# Side-chain changes in a minibinder against an intradiol dioxygenase domain protein

The target is an intradiol ring-cleavage dioxygenases domain-containing protein from Alphaproteobacteria.

Target sequence: MVTPDVTQGPYYERDVIERRDITDGKEGVPLELRVRIVDGSCNPIANARVDVWHSDAQGIYSGQLAQGDDHSVSTADDNFLRGTQYTDDRGVVVFNTIYPGWYAARTPHIHFKVFVDAKTRLTAQMYFPDALSEYIYLNAPDYQRELERDTVNLTDWILVRSTRKSMAFVQEQVDRYVASITYGVNPAAEPVPDPAPPSPPNGAPIIIEQNKPPENRVSAMLPSAENALVPPAEEPSHTKPRSSGD

Starting minibinder sequence: MKGYTSEEYYQAHRLQYRVFKELYPDIDPEDPNAEQLKIMEDFLSAFVEAEEEYLEEVRRRNQ

Predicted structure:
Amino acid sequence: MVTPDVTQGPYYERDVIERRDITDGKEGVPLELRVRIVDGSCNPIANARVDVWHSDAQGIYSGQLAQGDDHSVSTADDNFLRGTQYTDDRGVVVFNTIYPGWYAARTPHIHFKVFVDAKTRLTAQMYFPDALSEYIYLNAPDYQRELERDTVNLTDWILVRSTRKSMAFVQEQVDRYVASITYGVNPAAEPVPDPAPPSPPNGAPIIIEQNKPPENRVSAMLPSAENALVPPAEEPSHTKPRSSGD
Amino acid sequence: MKGYTSEEYYQAHRLQYRVFKELYPDIDPEDPNAEQLKIMEDFLSAFVEAEEEYLEEVRRRNQ
């Protein structure tokens, strides 16, 4: 059962940073990643290289010149939230990280690249339950943003085009979340070029104003403040979300 | 016209793993075989589909 490739996007960096803890001082909700690599017959693949990278609580990638909602943040000298591990005899790697933030036009996700015998065999993304992401982004201080996220799983054009959704199983522990996933690879496959979507020429994120936000906004999934048993944290908001259609 | 609070929706997703373990106590999510992977994917797709149906309903009401 082979996992289909998904775009690596514009922020992958090939340099090996072998470490289990990839936080490098970034604050956020603790998240352990457990990734298992198997072949098409579900046999574990040992000693495969697995690279991971993702944005921080504010949606900012390390190693980039123009980050943040207004592209004003440079992290060019940083390498936080990037790492490499090699699978054990059960085909497993483990990373310690933080829950990813969101950025324009994308549902929350974590990137992976898998190499067998030094050749790329899979480029994948891991996705998370929308309800968990919503709760974290509204209530955890490190994730508070002036903007509301514009994209959920079912409106993420990359996720919905994948023949497999690659959703993580997420467990809550006393001190962290644990996200687990199994990826299937063909260890003999030739590397496949990274499929587009568009990347900005300078590596900056694309900010896209969707023409459907009212129907697909995250706020449509939240109760109105009038009916909340435990209201969301108060903040300036330009949504009037409770059901203005009533 | 009541919706769920963020906490109520979060609690429903916290129960996702517990419901999975009650239905499939012998599946280790970190070490599934090929048949078990299919079961896990079908289970997780139910949540994606439920969220899709909810958003479709909201979209219909706001026409």

All structures and binding outcomes described here are computed predictions, not measurements.

## Asp31 to Glu

If the binder takes on Asp31 to Glu, its engagement with the target will likely be greatly enhanced. In the binder's loop, aspartate forms salt bridges with target Arg36 and Arg90, whereas the longer glutamate keeps only the Arg90 bridge. That loss hardly explains a gain, which may instead come from repositioning: binder Ser6 now hydrogen-bonds to target Asn139, and binder Tyr9 meets target Glu134. This candidate becomes the parent sequence.

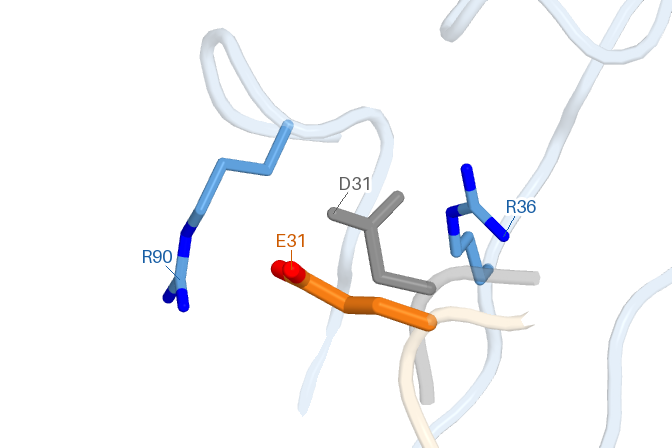
Asp31 to Glu near target Arg36 and Arg90, with the old side chain gray, the new one orange and target residues blue. Only one of the repeated predictions is pictured each time, with dashes for its possible hydrogen bonds; the description keeps to bonds found in a majority of the models.

## Tyr10 to Trp, Glu31 to Asp and Glu52 to Met

In terms of predicted binding, Tyr10 to Trp, Glu31 to Asp and Glu52 to Met are a large step backward. In the first helix, tryptophan still touches target Tyr135 but loses tyrosine's hydrogen bond to target Glu172. The restored aspartate pairs with target Arg36 instead of Arg90, and position 52 has no stable partner either way. Undoing the earlier gain may contribute, and the parent sequence stands.

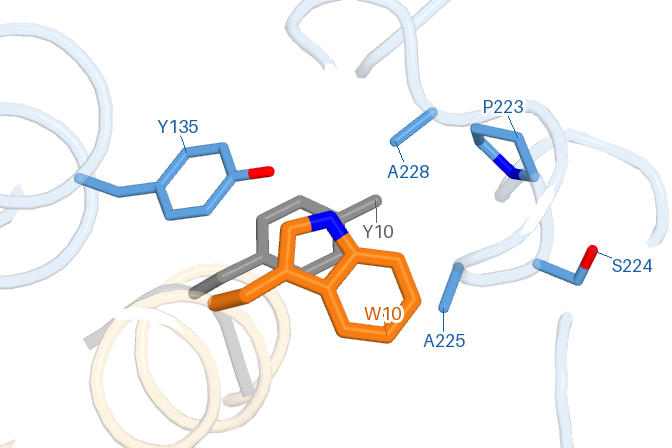
Tyr10 to Trp, with target Tyr135 and Pro223.

## Glu51 to Arg, Tyr54 to Phe and Glu57 to Lys

Once Glu51 to Arg, Tyr54 to Phe and Glu57 to Lys are considered, binding is expected to decrease sharply. Glu51, in the second helix, lies against target Asp130 and Met221 and hydrogen-bonds to the backbone of target Ala131. Arginine might seem a better neighbour for an aspartate, but it only grazes this patch. The other changed positions make no lasting contact, which tentatively points to position 51. None is kept.

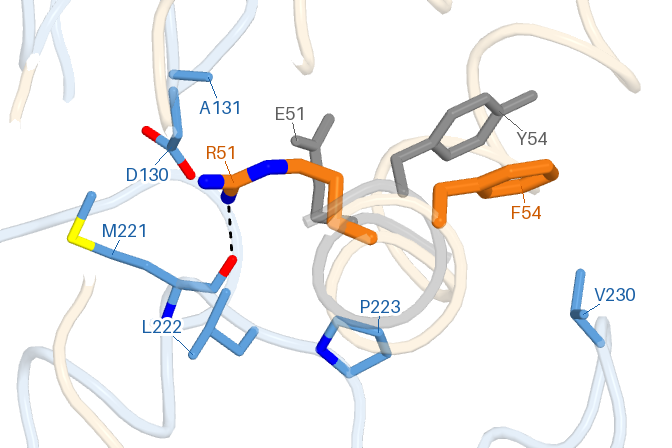
Glu51 to Arg and Tyr54 to Phe, with target Asp130, Ala131 and Met221.

## Met1 to Arg, Pro29 to Ser and Glu51 to Ala

The binder is changed by Met1 to Arg, Pro29 to Ser and Glu51 to Ala, and severe impairment of binding is predicted. The complex cannot be modelled reliably, so the new contacts are unknown. The changes remove a loop proline that rests on target Phe169 and the glutamate that bonds to target Ala131. Either could matter, and the candidate is dropped.

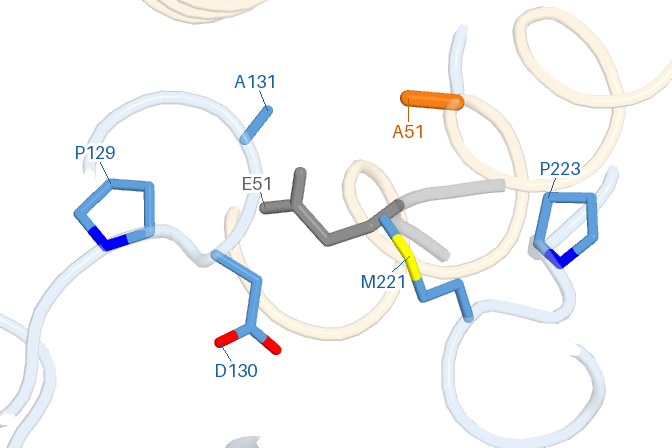
Glu51 to Ala, with target Asp130, Ala131 and Met221.

## Lys38 to Glu

In silico, Lys38 to Glu should lower affinity for the target. Both side chains touch the target's Met1 from the second helix, so the contacts do not explain the decline. The charge reversal may be unfavorable near this part of the target, and lysine stays.

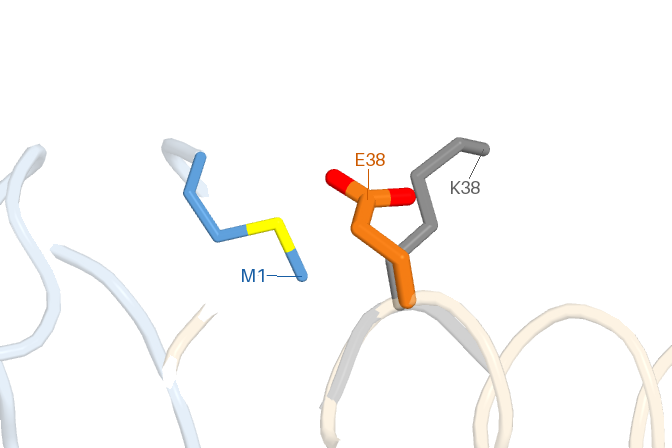
Lys38 to Glu beside the target's Met1.

## His13 to Phe, Pro32 to Leu and Glu49 to Tyr

Carrying His13 to Phe, Pro32 to Leu and Glu49 to Tyr, the binder forms a much stronger predicted interaction than the parent sequence does. Phenylalanine keeps histidine's contacts with target Leu132 and Val170 and extends to Glu172 and Tyr177, while neighbouring binder Arg14 gains a salt bridge to that glutamate. Tyr49 settles against target Leu154, which glutamate only skimmed, and Pro213. Position 32 keeps its backbone hydrogen bond to target Arg36.

The aromatic rings plausibly cover these largely nonpolar patches better, although the credit cannot be divided. All three changes enter the parent sequence.

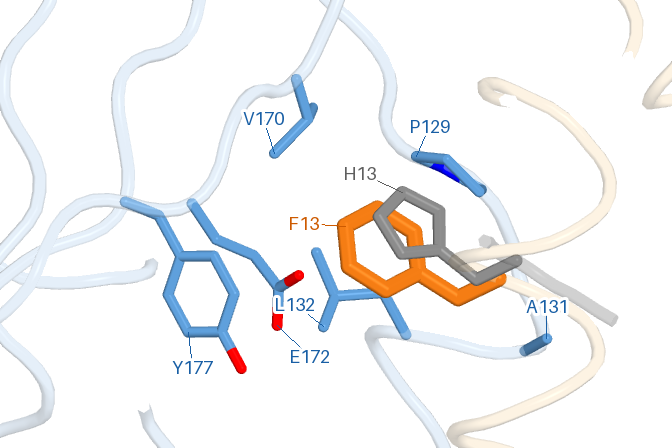
His13 to Phe among target Leu132, Val170, Glu172 and Tyr177.

## Glu41 to Gln, Leu44 to Val and Ala46 to Tyr

With Glu41 to Gln, Leu44 to Val and Ala46 to Tyr, engagement will likely be impaired. All lie in the second helix. Glutamine trades marginal contacts for one with target Lys165, and valine retains leucine's partners, target Met167 and Phe169. Tyrosine loses alanine's fit against target Arg217 and Met221, perhaps because the ring is too large. The parent sequence is retained.

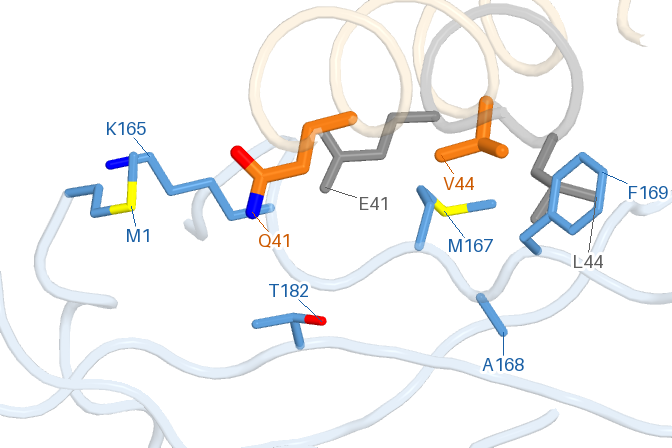
Leu44 to Val and Glu41 to Gln, with target Lys165, Met167 and Phe169.

## Val48 to Met

For predicted binding, Val48 to Met is neither a gain nor a loss. Valine sits against target Asn153, Leu154, Leu159 and Met167, and methionine keeps these while reaching Lys165. The site appears to accept a longer, flexible nonpolar chain without rewarding it, so valine remains.

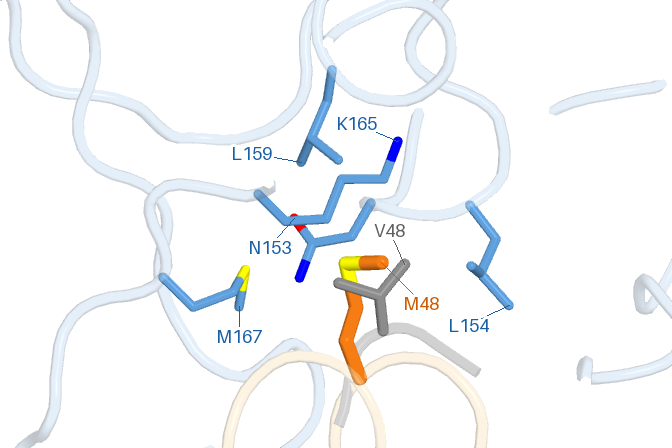
Val48 to Met among target Asn153, Leu154, Leu159, Lys165 and Met167.

## Tyr17 to Val, Phe43 to Met and Glu53 to Leu

When Tyr17 to Val, Phe43 to Met and Glu53 to Leu are introduced, binding is expected to fall steeply. Tyr17, in the first helix, contacts target Pro129, Phe169 and Val170 and hydrogen-bonds to the backbone of Ala168 and Val170. Valine, short and without a hydroxyl, keeps only Phe169. Binder positions 43 and 53 also let go of target Met221 and Leu222, respectively. The cost may be shared, and the changes are discarded.

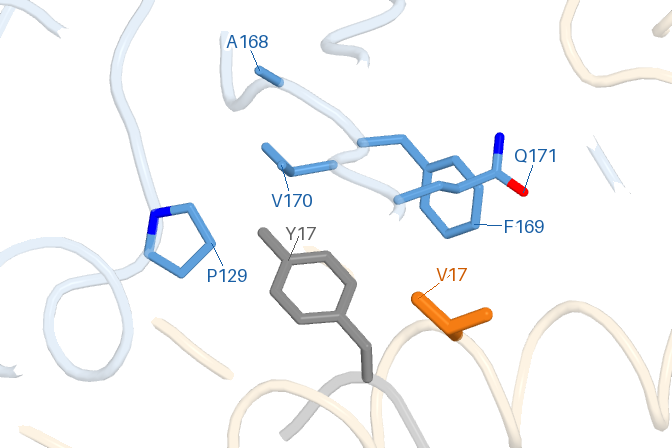
Tyr17 to Val, with target Pro129, Ala168, Phe169 and Val170.

## Glu7 to Asn, Leu44 to Pro and Ala46 to Gly

The next changes are Glu7 to Asn, Leu44 to Pro and Ala46 to Gly, and what follows is a large predicted impairment. Position 7 remains free of the target. Proline leaves target Met167 and Phe169 for Asn153 and Leu154, and glycine loses alanine's contacts. Both residues tend to destabilize helices, so the second helix may also suffer. The parent sequence stands.

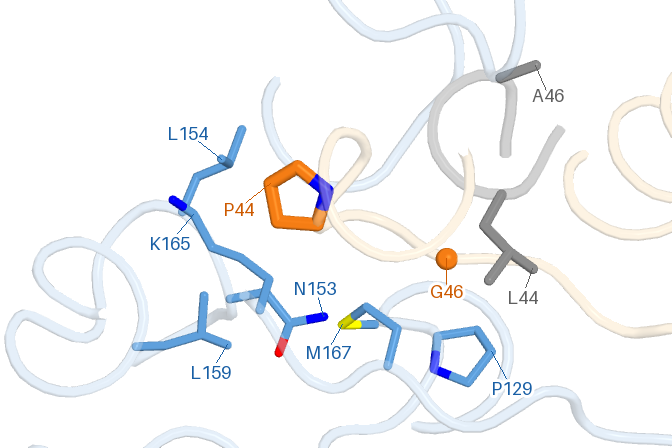
Leu44 to Pro and Ala46 to Gly, with target Asn153, Leu154 and Met167.

## Tyr10 to Phe, Glu22 to Ala and Val48 to Phe

In silico, Tyr10 to Phe, Glu22 to Ala and Val48 to Phe should lower affinity considerably. Phe10 adds contacts with target Leu132 and Tyr177 but, like tryptophan earlier, makes no hydrogen bond to Glu172. Phe48 reaches the same residues as the tolerated methionine, though a rigid ring may fit less easily. Position 22 has no partner before or after. Either phenylalanine could be responsible, and no change is kept.

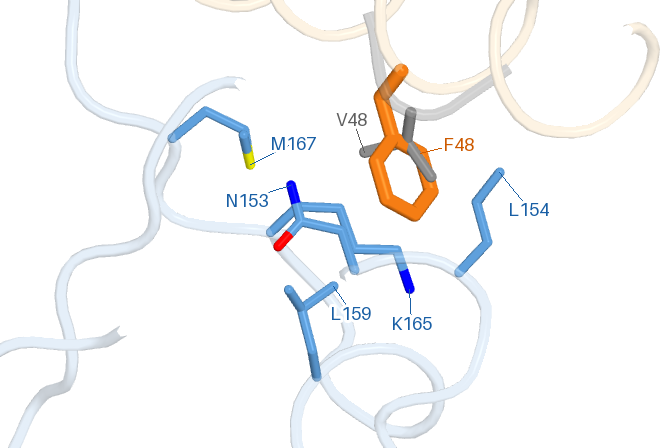
Val48 to Phe, with target Leu154, Leu159, Lys165 and Met167.

## Ser6 to Asp, Leu15 to Val and Ala46 to Ser

Carrying Ser6 to Asp, Leu15 to Val and Ala46 to Ser, the binder forms a far weaker modelled interaction. Aspartate preserves serine's contact with target Tyr135 and hydrogen bond to Asn139, Val15 newly touches target Leu222, and Ser46 keeps target Arg217 but loses Met221. These small differences do not explain so large a decline, though a new charge at the interface could be costly. The candidate is set aside.

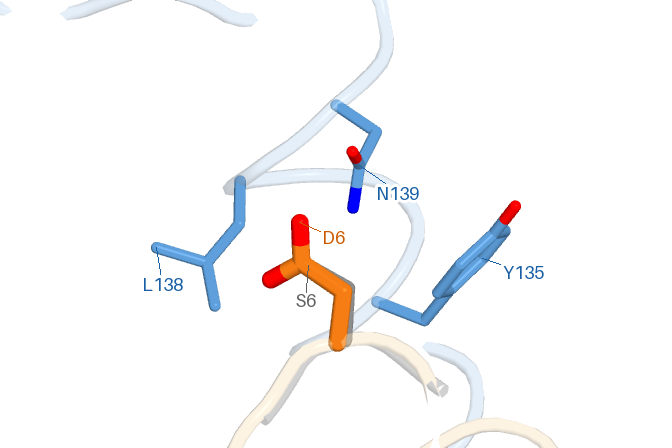
Ser6 to Asp beside target Tyr135, Leu138 and Asn139.

## Phe13 to Leu, Arg18 to Glu and Glu53 to Lys

If the binder takes on Phe13 to Leu, Arg18 to Glu and Glu53 to Lys, its engagement will likely be greatly impaired. Leucine holds target Leu132 and Tyr177 but not Val170 or Glu172, and the salt bridge from binder Arg14 disappears. The charge reversals cost position 18 its faint contact with target Pro231 and Pro232, and position 53 its contact with Leu222. The result fits a preference for a ring at position 13 without isolating it, and the parent sequence stays.

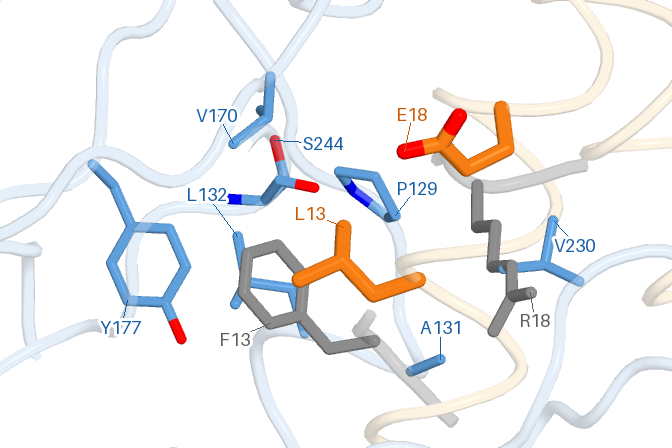
Phe13 to Leu and Arg18 to Glu, with target Leu132, Val170 and Tyr177.

## Tyr54 to Trp

In terms of predicted binding, Tyr54 to Trp is a step backward. In the current parent sequence, this tyrosine late in the second helix hydrogen-bonds to the backbone of target Met221. Tryptophan finds no stable contact, and binder Phe13 and Arg14 no longer lie against target Glu172. The bulkier ring may unsettle the binder's placement, and tyrosine is retained.

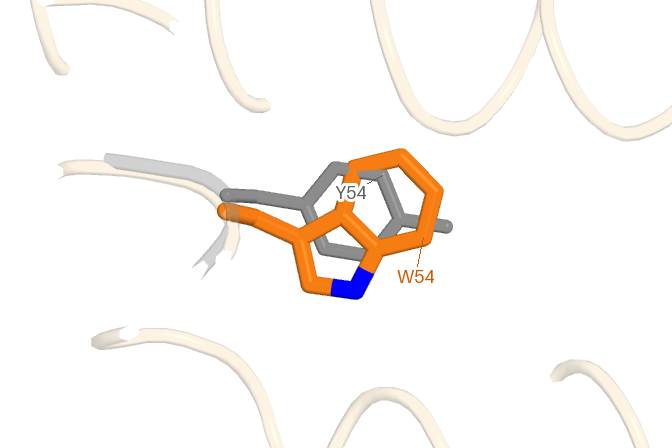
Tyr54 to Trp, with no target residue near enough to be drawn.

## Val48 to Gly

Once Val48 to Gly is considered, binding is expected to decrease sharply. Glycine leaves target Asn153, Leu154 and Leu159 and only brushes Met167. Since methionine is tolerated, the site probably needs nonpolar filling more than valine in particular, although glycine may also loosen the helix. Valine stays.

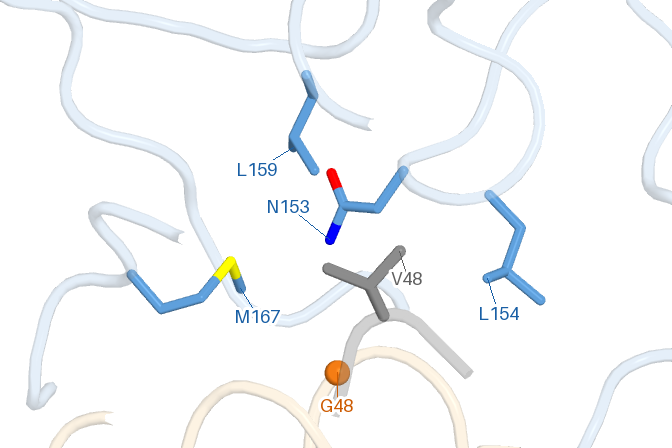
Val48 to Gly, with target Asn153, Leu154, Leu159 and Met167.

## Leu37 to Glu

The binder is changed by Leu37 to Glu, and the predicted consequence is severe impairment. Leucine, early in the second helix, rests on target Thr182. Glutamate adds a hydrogen bond there, a salt bridge to target Arg36 and a contact with Cys42. However, the binder moves, and its Val48 loses target Asn153 and Leu159. The new bonds may not repay this displacement or the cost of stripping water from a charge, and leucine is kept.

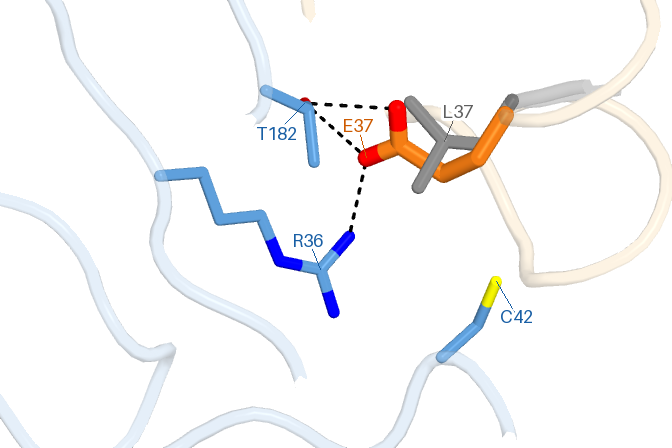
Leu37 to Glu near target Arg36, Cys42 and Thr182.

## Glu30 to Asp, Leu44 to Met and Tyr54 to Leu

In silico, Glu30 to Asp, Leu44 to Met and Tyr54 to Leu should leave affinity about level. In the loop, aspartate keeps the salt bridge to target Arg34 and adds a hydrogen bond to Ser180. Methionine retains target Met167 and Phe169. Leu54 loses the bond to target Met221, so either the other changes compensate or that bond alone does not explain the tryptophan result. The parent sequence is unchanged.

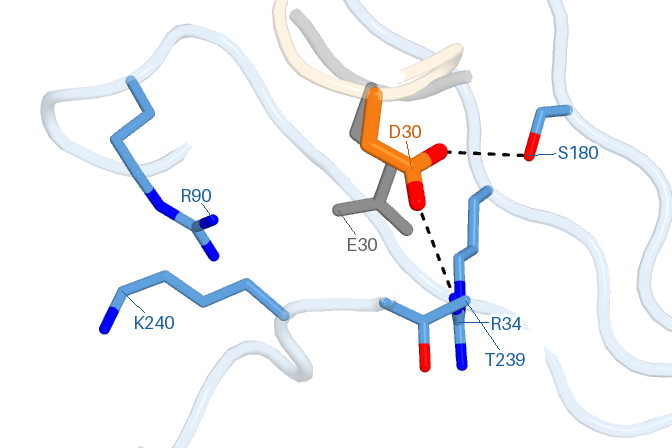
Glu30 to Asp, with target Arg34, Arg90 and Ser180.

## Tyr49 to Lys

Carrying Tyr49 to Lys, the binder forms a weaker predicted interaction. Lysine gives up the ring's contacts with target Leu154 and Pro213, and adjacent binder Val48 loses target Asn153 and Leu159. Like the original glutamate, a charged chain seems poorly suited to this nonpolar surface. Tyrosine remains, and probably contributes to the earlier combined gain.

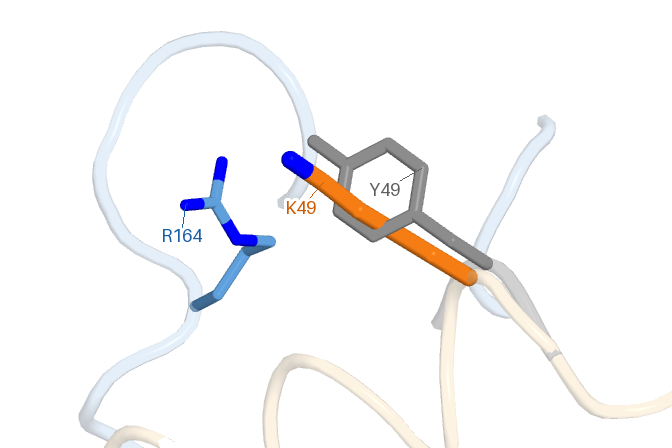
Tyr49 to Lys, with target Arg164.

## The resulting design and the target's preferences

The best design carries His13 to Phe, Asp31 to Glu, Pro32 to Leu and Glu49 to Tyr. Its interface is modelled with confidence, and it is predicted to bind far better than the starting design.

Final sequence: MKGYTSEEYYQAFRLQYRVFKELYPDIDPEELNAEQLKIMEDFLSAFVYAEEEYLEEVRRRNQ

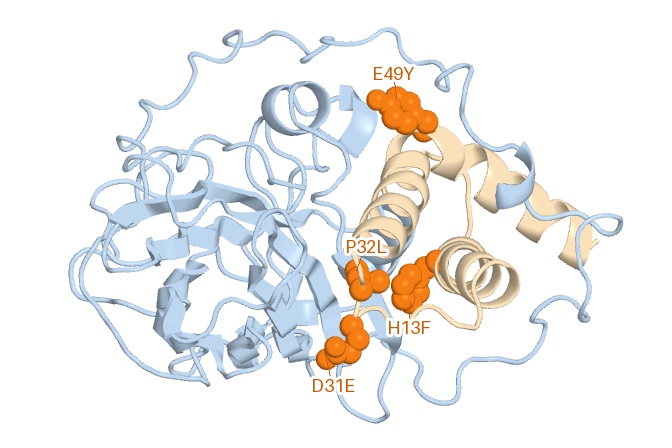
The final complex, with the target pale blue, the binder pale orange and side chains that differ from the start as orange spheres.

In the binder's first helix, the predictions favor aromatic side chains: Phe13 against target Leu132, Val170 and Tyr177, and Tyr10 and Tyr17 hydrogen-bonding to target Glu172 and the backbone around Phe169, respectively. This evidence comes from combined changes. In the loop, they favor acidic residues facing target Arg34 and Arg90, with glutamate preferred at position 31.

The second helix has the clearest support from single changes. The predictions favor leucine at 37, lysine at 38, valine or methionine at 48 against target Leu154, Leu159 and Met167, and tyrosine at 49. Combined changes suggest leucine or methionine at 44, alanine at 46 and glutamate at 51.

The predictions disfavor glutamate at 37 or 38, lysine at 49, tryptophan at 54 and glycine or proline in the helix's contact face. Above all, they favor keeping the target's nonpolar patches covered, even where a charged replacement offers extra bonds.